# Shaping a minibinder against an Eco29kI family restriction endonuclease

The site on this Eco29kI family restriction endonuclease, from Gammaproteobacteria, poses a mixed chemical problem. A strand offers backbone groups for hydrogen bonding, while the surrounding surface interleaves hydrophobic and charged side chains. A 70-residue minibinder has to cover the first kind without stranding the second away from water. All structures here are predicted, and all binding outcomes are computed from them rather than measured.

Target sequence: MYALYYTGHYSLYDEYSRINRLAYNLPIYVGKAVPAGWRQSRISDHETRAGSELSNRIREHGRNIAKTSNLDLCDFSCRFVIFEATGSDMISTVEAALIKIYKPLWNTVVDGFGNHTPGAGRFAQAKSDWDVIHPGREWAEKCTGVHSEPYFIEERIKQYFSKSNFT

Starting binder: QLRAELKGEVEPLDNAGKLDFYVSFESVEELDDGSQILRLRTAAKPRDDDDDDDDAPPEFFDAELRIKFD

The predicted pose of the binder on its target:
């Protein structure tokens, strides 16, 4: 699993530059990749297939951030927590605990960062709140459904930072 | 009560997407107050298709997860 940290100065996220300045204290996002195969990959030509899936997911996140009109990829850092345990229960349990404790903005307030492109013909759905606030993902810009108004998402973000205890 | 703290090294997100990850080792320590510290060392090498990787030493990333259940 992994945690993403923001250290830039996007107007709604400016508090992160203070919170994360000396140490990476508050993740903006917590995510997981498939842990199975870390040891098994030593045998195959895809010796790090589970590791490749982790780095592919991290790279996908980087691409999604880089496509936005209002975030810079250089303002993000990643921390890795990789278990040898083959059970998804351990990873899901740790992920749930970190989300419960840290309440990362992109896990708890602004949905959709981790979404994948819809299948063919599914562009009638609304784009996510994340895509409303951070426009630029090409497949999300094709979505035609009625999405949330930016004002309401922005107010939830402001409330998040006004009510959060960063201890 | 659940308490959790994640510590360890960070990598710029741009660079992290260029790595292949290996688990090198992990350990569990139980503290006197009943909390557990999971220490993980992850080995990584540049992802590549072109070869000189066989010669490069792995880079290590240390992480620590501290957990307590009441």
């Amino acid at each position: 699993m992994y945690a993403l940290y923001y250290t830039g100065h996007y107007s709604l996220y400016d508090e992160y530059s203070r919170i994360n300045r000396l140490a990476y204290n508050l993740p903006i996002y917590v995510g997981k990749a498939v842990p199975a195969g870390w040891r098994q990959s030593r045998i195959s030509d895809h010796e790090t297939r589970a590791g490749s899936e982790l780095s592919n997911r991290i790279r996908e996140h980087g691409r999604n951030i880089a496509k936005t009109s209002n975030l810079d990829l250089c303002d993000f850092s990643c921390r890795f927590v990789i278990f040898e345990a083959t059970g998804s229960d351990m990873i899901s349990t740790v992920e749930a605990a970190l989300i419960k404790i840290y309440k990362p903005l992109w896990n708890t307030v602004v949905d959709g960062f981790g979404n994948h492109t819809p299948g063919a013909g599914r562009f009638a759905q609304a784009k996510s709140d994340w895509d409303v606030i951070h426009p630029g993902r090409e497949w999300a810009e094709k979505c035609t459904g009625v999405h949330s108004e930016p004002y309401f998402i922005e107010e939830r973000i402001k409330q998040y930072f006004s009510k959060s205890n960063f201890t | 009560q659940l308490r959790a703290e994640l510590k360890g090294e960070v990598e710029p997100l741009d660079n992290a997407g260029k790595l292949d990850f290996y688990v090198s080792f992990e350990s569990v320590e139980e503290l006197d107050d009943g909390s557990q510290i999971l220490r993980l060392r992850t080995a990584a090498k540049p992802r590549d298709d072109d070869d000189d990787d066989d010669d490069a030493p792995p880079e290590f990333f240390d992480a620590e997860l501290r957990i307590k259940f009441d």

Each variant makes substitutions in the parent sequence, the best binder so far, and is compared with it.

## 1. Positions 11 and 17

Glutamate 11 goes to proline and glycine 17 to valine. Glu11, in a loop, pairs its backbone with target Cys78 and lies against Phe80; helical Gly17 hydrogen-bonds to target Arg59.

The variant is predicted to bind more tightly and becomes the parent sequence. Pro11 keeps the same contacts, while Val17 rests on target Ile58 and Arg59. Loop stiffening and added hydrophobic contact could each contribute.

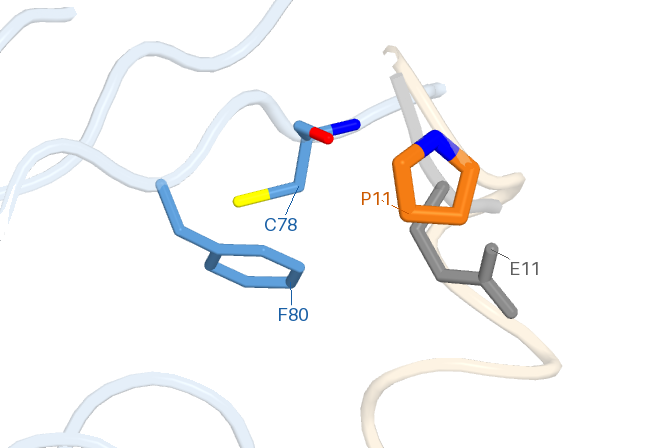
Glutamate 11 (old side chain, gray) to proline (new, orange), with target Cys78 and Phe80 in blue. Here and below, any dashes link polar atoms that lie close in one sampled model; some don't hold up in repeat predictions, and the text doesn't count them.

## 2. Positions 6 and 10

Leucine 6 changes to phenylalanine and valine 10 to alanine. Leu6, on the first strand, touches target Arg79 and makes backbone hydrogen bonds to Arg79 and Tyr102. Loop residue Val10 meets target Tyr5, Tyr24 and Ser77 through Arg79.

Predicted binding improves, and both substitutions carry forward. Phe6 adds target Tyr2, Ala3, Phe80, Val81 and Leu98, whereas Ala10 retains only target Tyr24. The ring plausibly fills space that leucine leaves open, though its effect is not isolated.

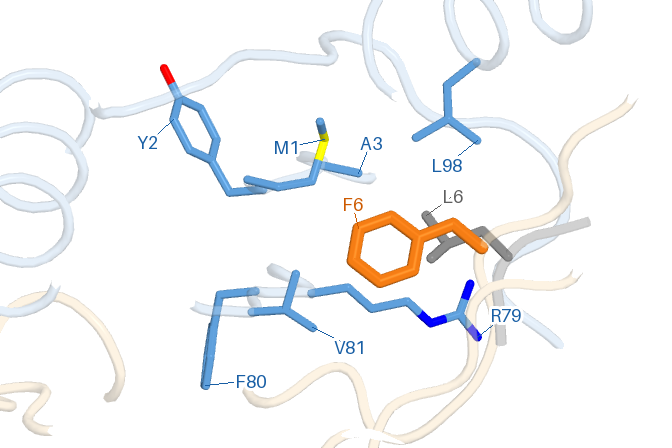
Leucine 6 to phenylalanine among target Tyr2, Ala3, Arg79, Phe80, Val81 and Leu98.

## 3. Positions 21 and 24

On the second strand, phenylalanine 21 goes to leucine and serine 24 to glutamate. Phe21 nestles among target Gly51, Leu54, Ser55, Ile58 and Phe80; Ser24 hydrogen-bonds to the backbone of target Ile82.

This pair is predicted to bind far worse. No reliable placement emerges, so lost ring packing and a lost hydrogen bond are only candidate explanations.

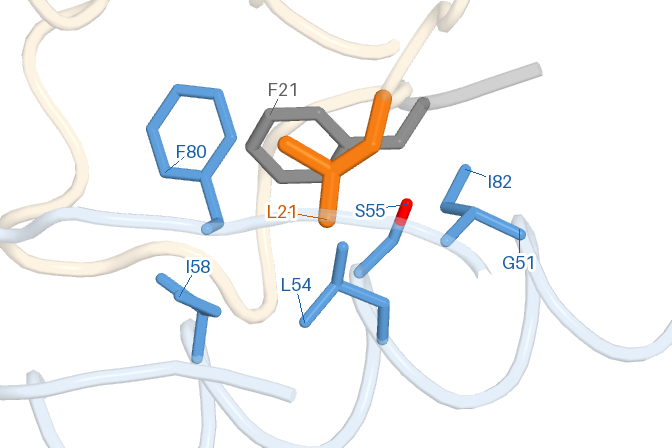
Phenylalanine 21 to leucine, overlaid on the parent's pose near target Leu54, Ser55, Ile58 and Phe80.

## 4. Position 6

Phenylalanine 6 changes to aspartate, replacing the ring beside target Ala3, Val81 and Leu98.

The variant is predicted to bind much more weakly, and its position on the target is uncertain. A short carboxylate probably pays to shed water here while replacing little of the ring's packing.

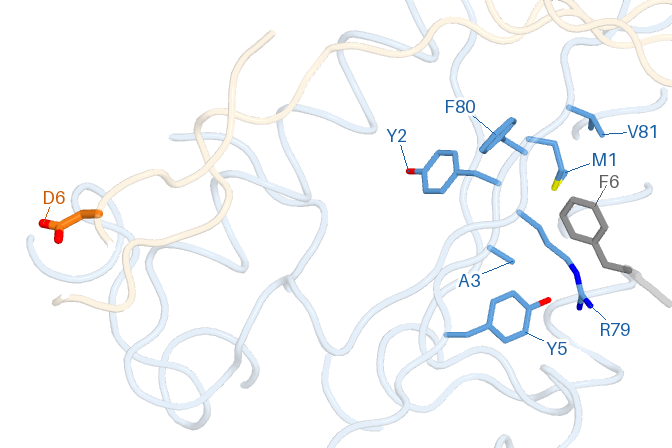
Phenylalanine 6 to aspartate, overlaid on the parent's pose near target Ala3, Arg79 and Val81.

## 5. Positions 9 and 47

The loop substitutions are glutamate 9 to arginine and arginine 47 to methionine. Glu9 grazes target Cys78 and Arg79; Arg47 lies against target Arg59 despite their like charges.

Binding is predicted to be weaker. Met47 still touches target Arg59, and Arg9 stays peripheral. A new positive charge near target Arg79 might outweigh the repulsion removed, but the contacts do not settle it.

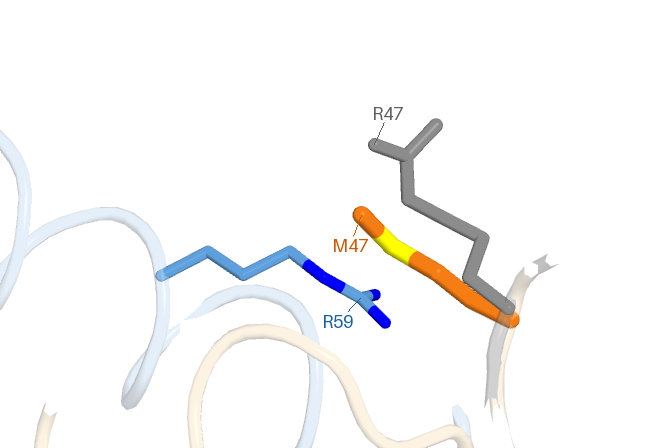
Arginine 47 to methionine beside target Arg59.

## 6. Positions 10 and 12

Alanine 10 goes to phenylalanine and proline 12 to histidine. Within their shared loop, Ala10 touches target Tyr24 and Pro12 skims target Phe76 and Ser77.

The prediction is for far worse binding, with no dependable complex. Added bulk or lost rigidity may disturb the loop's backbone pairing with the target.

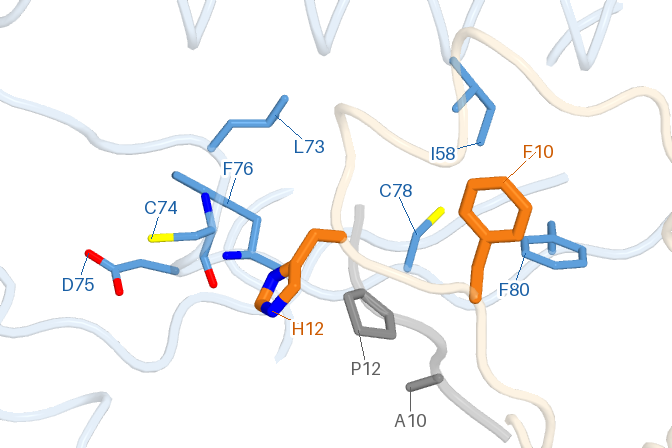
Alanine 10 to phenylalanine and proline 12 to histidine, overlaid on the parent's pose near target Phe76 and Cys78.

## 7. Positions 5 and 23

Glutamate 5 changes to tyrosine and valine 23 to proline, both in strands. Glu5 lightly meets target Leu98 and Tyr102; Val23 contacts target Glu47.

This variant is predicted to bind far more weakly. The binder shifts, Tyr5 only brushes target Phe80, and Pro23 finds no lasting partner. Proline lacks a backbone amide hydrogen and may disrupt the strand.

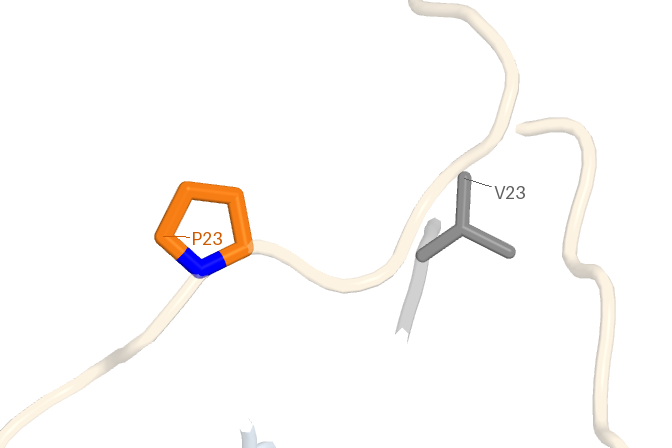
Valine 23 to proline, with the old binder overlaid on the new pose and no target residue near enough to draw.

## 8. Position 14

Aspartate 14 goes to alanine where the binder's helix leans on target Leu73.

The variant is predicted to bind better and becomes the parent sequence. Ala14 keeps that contact, and binder Leu2 and Ala4 gain contact with target Ile101. Alanine likely helps by favoring the helix and removing a charge from beside a hydrophobic side chain.

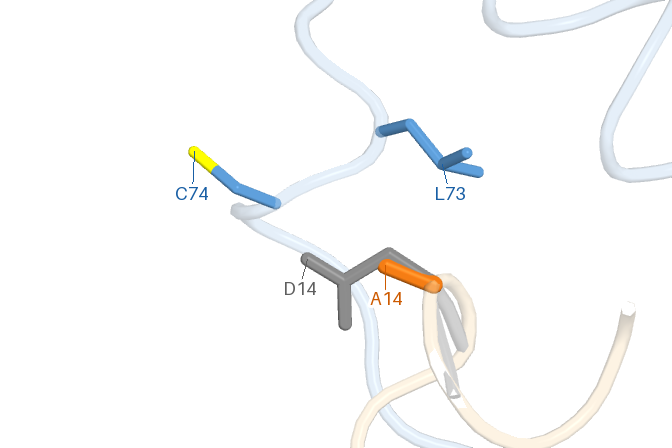
Aspartate 14 to alanine beside target Leu73 and Cys74.

## 9. Position 4

Alanine 4 changes to lysine on the first strand, where its methyl group meets target Ala97, Leu98 and Ile101.

Weaker binding is predicted. Lys4 gives up that packing and only skirts target Asn25 and Tyr102, while binder Leu2 loses target Ala97 and Lys100. The long, charged chain probably cannot fit this close approach.

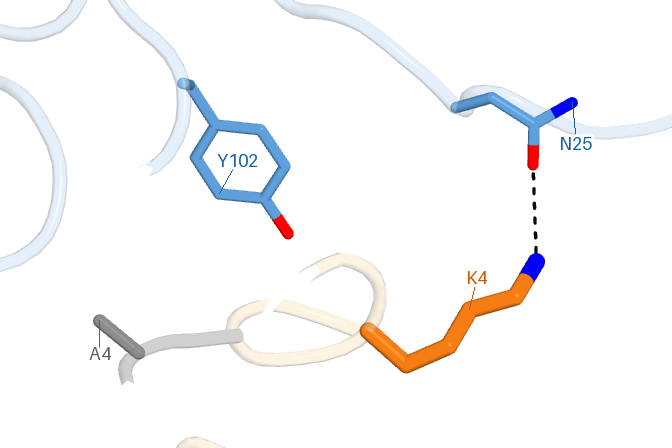
Alanine 4 to lysine near target Asn25 and Tyr102, with the old binder overlaid on the new pose.

## 10. Positions 6 and 9

Phenylalanine 6 goes to leucine and glutamate 9 to aspartate. Phe6 spans the patch around target Ala3, Val81 and Leu98; Glu9 hardly reaches target Cys78 and Arg79.

The pair is predicted to bind worse. Asp9 remains marginal, and Leu6 keeps the backbone hydrogen bonds but rests only on target Arg79 and Val81. Reduced packing is the likelier cause.

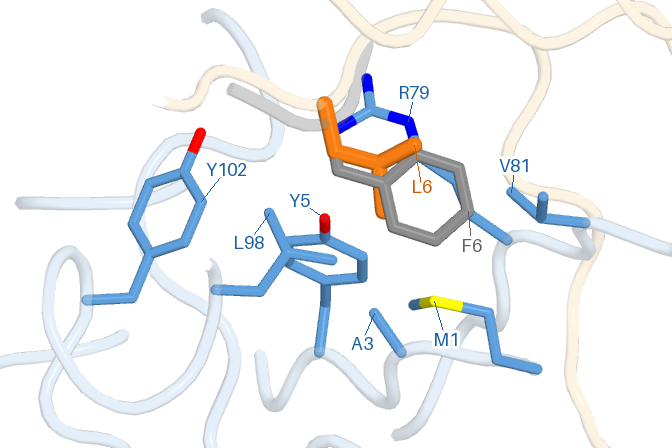
Phenylalanine 6 to leucine near target Ala3, Arg79, Val81 and Leu98.

## 11. Positions 26 and 40

The strand substitutions are glutamate 26 to histidine and leucine 40 to valine. Glu26 sits near the like charge of target Glu84, and Leu40 touches target Val81.

Predicted binding is essentially unchanged, so the parent sequence stays. His26 hydrogen-bonds to the backbone of target Ile82 and meets Phe83; Val40 keeps target Val81. Losses elsewhere, including binder Phe21's contact with target Ile58, may cancel the gains.

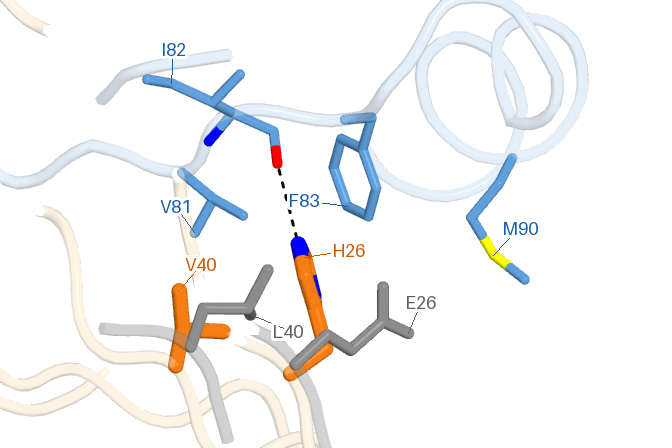
Glutamate 26 to histidine and leucine 40 to valine near target Val81, Ile82 and Phe83.

## 12. Positions 6 and 21

Phenylalanine 6 goes to leucine, as does phenylalanine 21. Both rings touch target Phe80, the first also reaching target Leu98 and the second target Ile58.

The variant is predicted to bind more weakly. Packing shrinks to target Arg79 for Leu6, and to target Leu54 and Phe80 for Leu21, suggesting that leucine underfills both sites. The milder loss than in variant 3 hints that binder Glu24 contributes there.

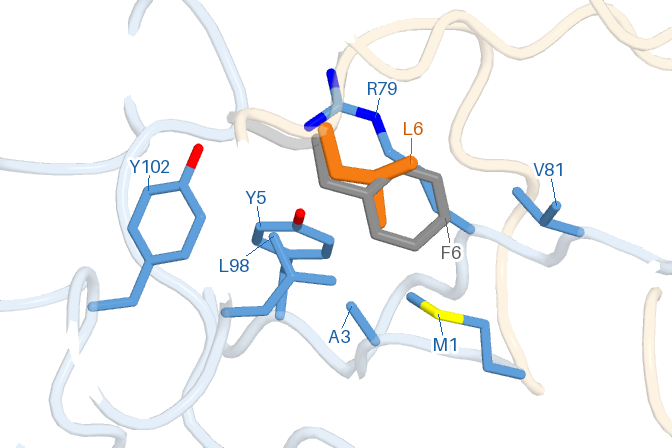
Phenylalanine 6 to leucine beside target Arg79, Val81 and Tyr102.

## 13. Positions 19 and 65

Leucine 19 changes to tyrosine and leucine 65 to phenylalanine. Leu19 grazes target Ser55; Leu65, on the fourth strand, lies against target Phe83, Val94 and Leu98.

Worse binding is predicted. Tyr19 stays marginal and Phe65 adds target Met1 and Val81, but binder Leu2 and Ala4 lose target Ile101. The larger ring may lever them away from that helix.

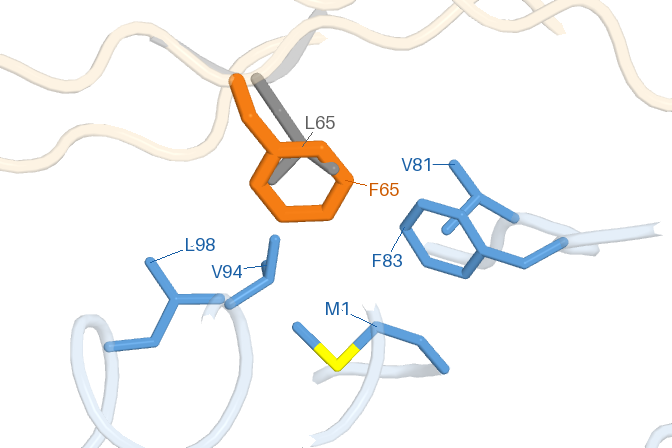
Leucine 65 to phenylalanine among target Met1, Val81, Phe83, Val94 and Leu98.

## 14. Positions 24 and 69

Serine 24 goes to glutamate and phenylalanine 69 to tyrosine. Ser24 bonds to the backbone of target Ile82, and Phe69, near the chain's end, touches target Thr93.

This variant is predicted to bind worse. Tyr69 preserves its contact, but Glu24 has no stable partner. The missing hydrogen bond is a plausible cause, though not an isolated one.

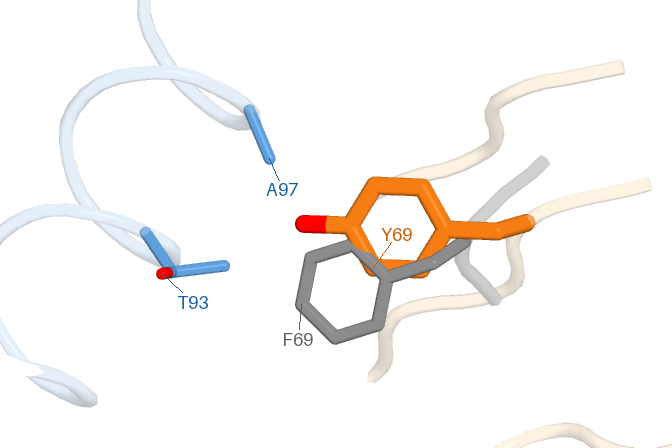
Phenylalanine 69 to tyrosine beside target Thr93 and Ala97.

## 15. Positions 14 and 17

In the helix, alanine 14 returns to aspartate and valine 17 to glycine. Ala14 touches target Leu73; Val17 covers target Ile58 and Arg59.

Predicted binding falls sharply. Asp14 keeps its contact, while Gly17 scarcely reaches either partner. The loss exceeds the gain from position 14 alone in variant 8, suggesting that Val17 also matters, through packing or helix stability.

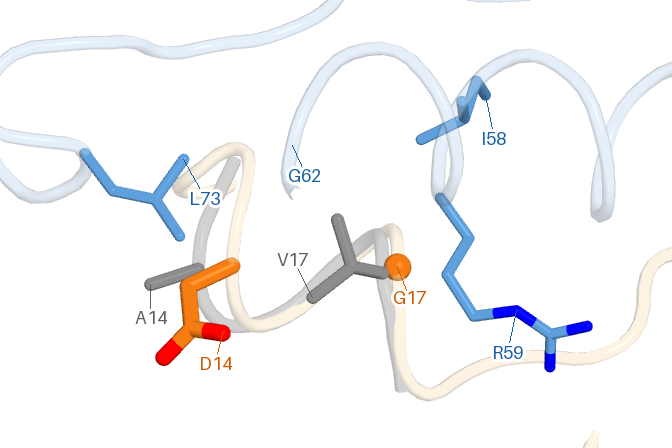
Valine 17 to glycine and alanine 14 to aspartate near target Ile58, Arg59 and Leu73.

## 16. Position 38

Leucine 38, on the third strand at the fringe of target Phe83 and Met90, changes to phenylalanine.

The variant is predicted to bind about as well and is not kept. Phe38 settles against target Met90, a contact apparently too peripheral to matter.

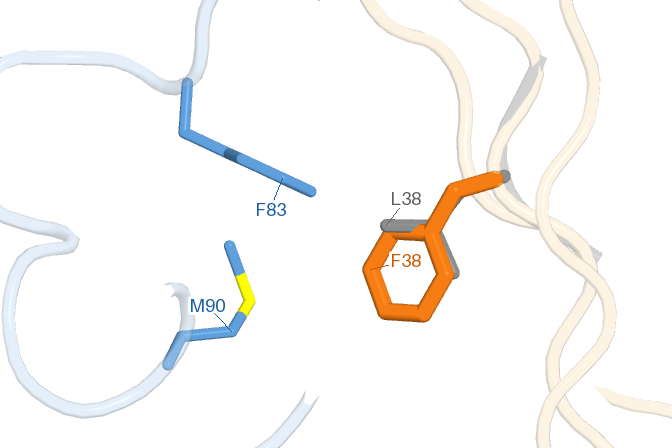
Leucine 38 to phenylalanine beside target Phe83 and Met90.

## 17. Positions 6 and 24

Phenylalanine 6 goes to tyrosine and serine 24 to arginine. Phe6 occupies the patch around target Val81, and Ser24 hydrogen-bonds to target Ile82.

The pair is predicted to bind far more weakly. Yet Tyr6 gains a hydrogen bond to the backbone of target Phe80, and Arg24 keeps the bond to target Ile82 while forming a salt bridge with Glu84. These contacts do not explain the loss; the cost of burying polar groups is one possibility.

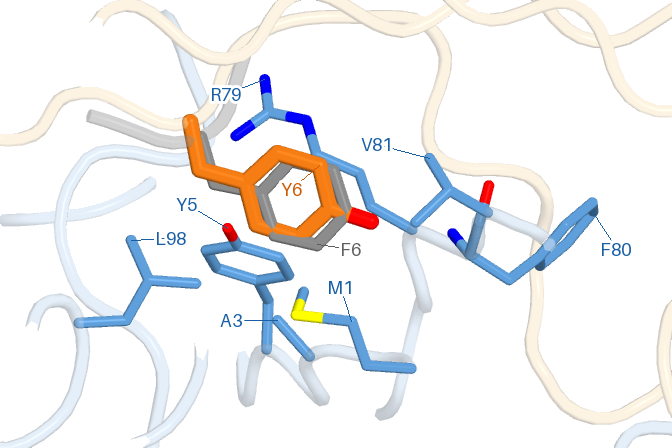
Phenylalanine 6 to tyrosine among target Ala3, Arg79, Phe80, Val81 and Leu98.

## 18. Positions 4 and 19

Alanine 4 changes to glycine and leucine 19 to histidine. Ala4 sits against target Ala97, Leu98 and Ile101; Leu19 just reaches target Ser55.

The computed result is weaker binding. Gly4 makes only glancing contact, as does His19 with target Ser55 and Arg59. Together with variant 9, this suggests that position 4 needs a side chain, but a small one.

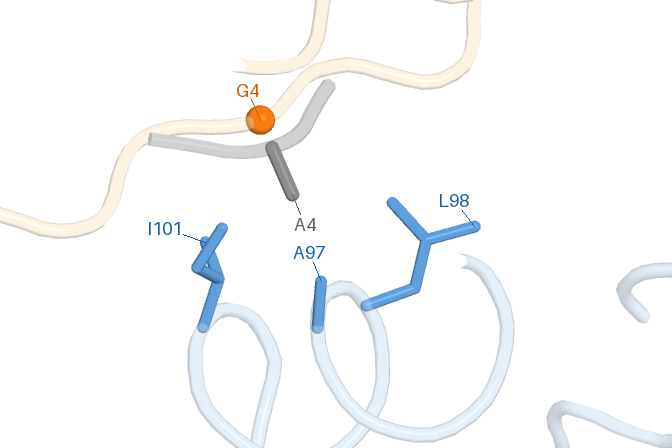
Alanine 4 to glycine facing target Ala97, Leu98 and Ile101.

## 19. Positions 9 and 22

Glutamate 9 goes to aspartate and tyrosine 22 to glutamate. Glu9 skims target Cys78 and Arg79, while Tyr22, on the second strand, brushes target Glu47, Gly51 and Ile82.

Predicted binding holds level, and the parent sequence stays. Both new side chains remain at the margins, which probably explains the tolerance.

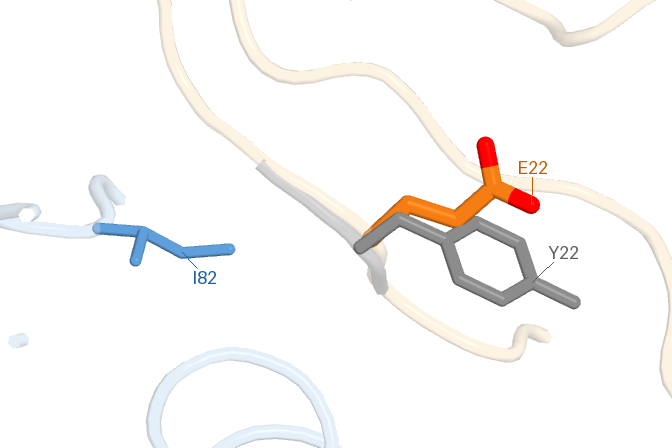
Tyrosine 22 to glutamate near target Ile82.

## What the predictions favor

The best design is variant 8, predicted to bind far more tightly than the start, with a confidently modelled interface. It carries Phe6, Ala10, Pro11, Ala14 and Val17.

Final binder: QLRAEFKGEAPPLANAVKLDFYVSFESVEELDDGSQILRLRTAAKPRDDDDDDDDAPPEFFDAELRIKFD

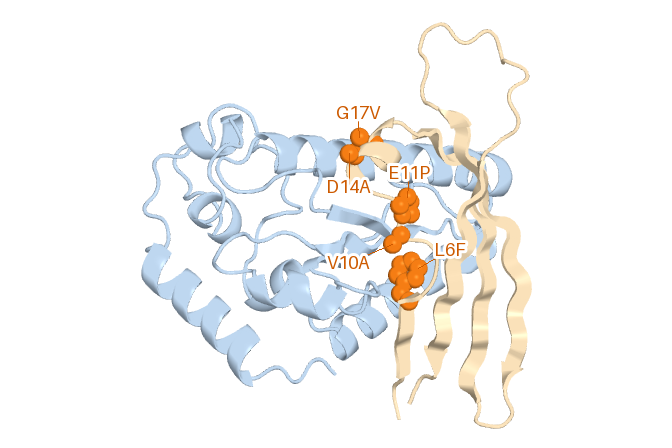
The final complex, with the target pale blue, the binder pale orange and side chains that differ from the start as orange spheres.

The predictions favor a binder whose backbone, at positions 6, 8, 11 and 13, hydrogen-bonds along the target strand from Phe76 to Arg79, flanked by well-sized hydrophobic side chains. Phenylalanine fares best of the residues tried at binder position 6, against target Val81 and Leu98, and at 21, against target Leu54, Ile58 and Phe80. Alanine suits the close approaches at binder positions 4 and 14, and valine suits 17. Ala10, Pro11 and the hydrogen-bonding Ser24 complete the pattern, though their support comes only from paired substitutions.

The predictions disfavor charge at binder positions 4, 6 and 14. Paired variants also caution against glycine at 4 or 17, proline in the second strand, long charged residues at 24 and extra bulk at 10 or 65. Changes at peripheral positions such as 22 and 38 make little difference to predicted binding.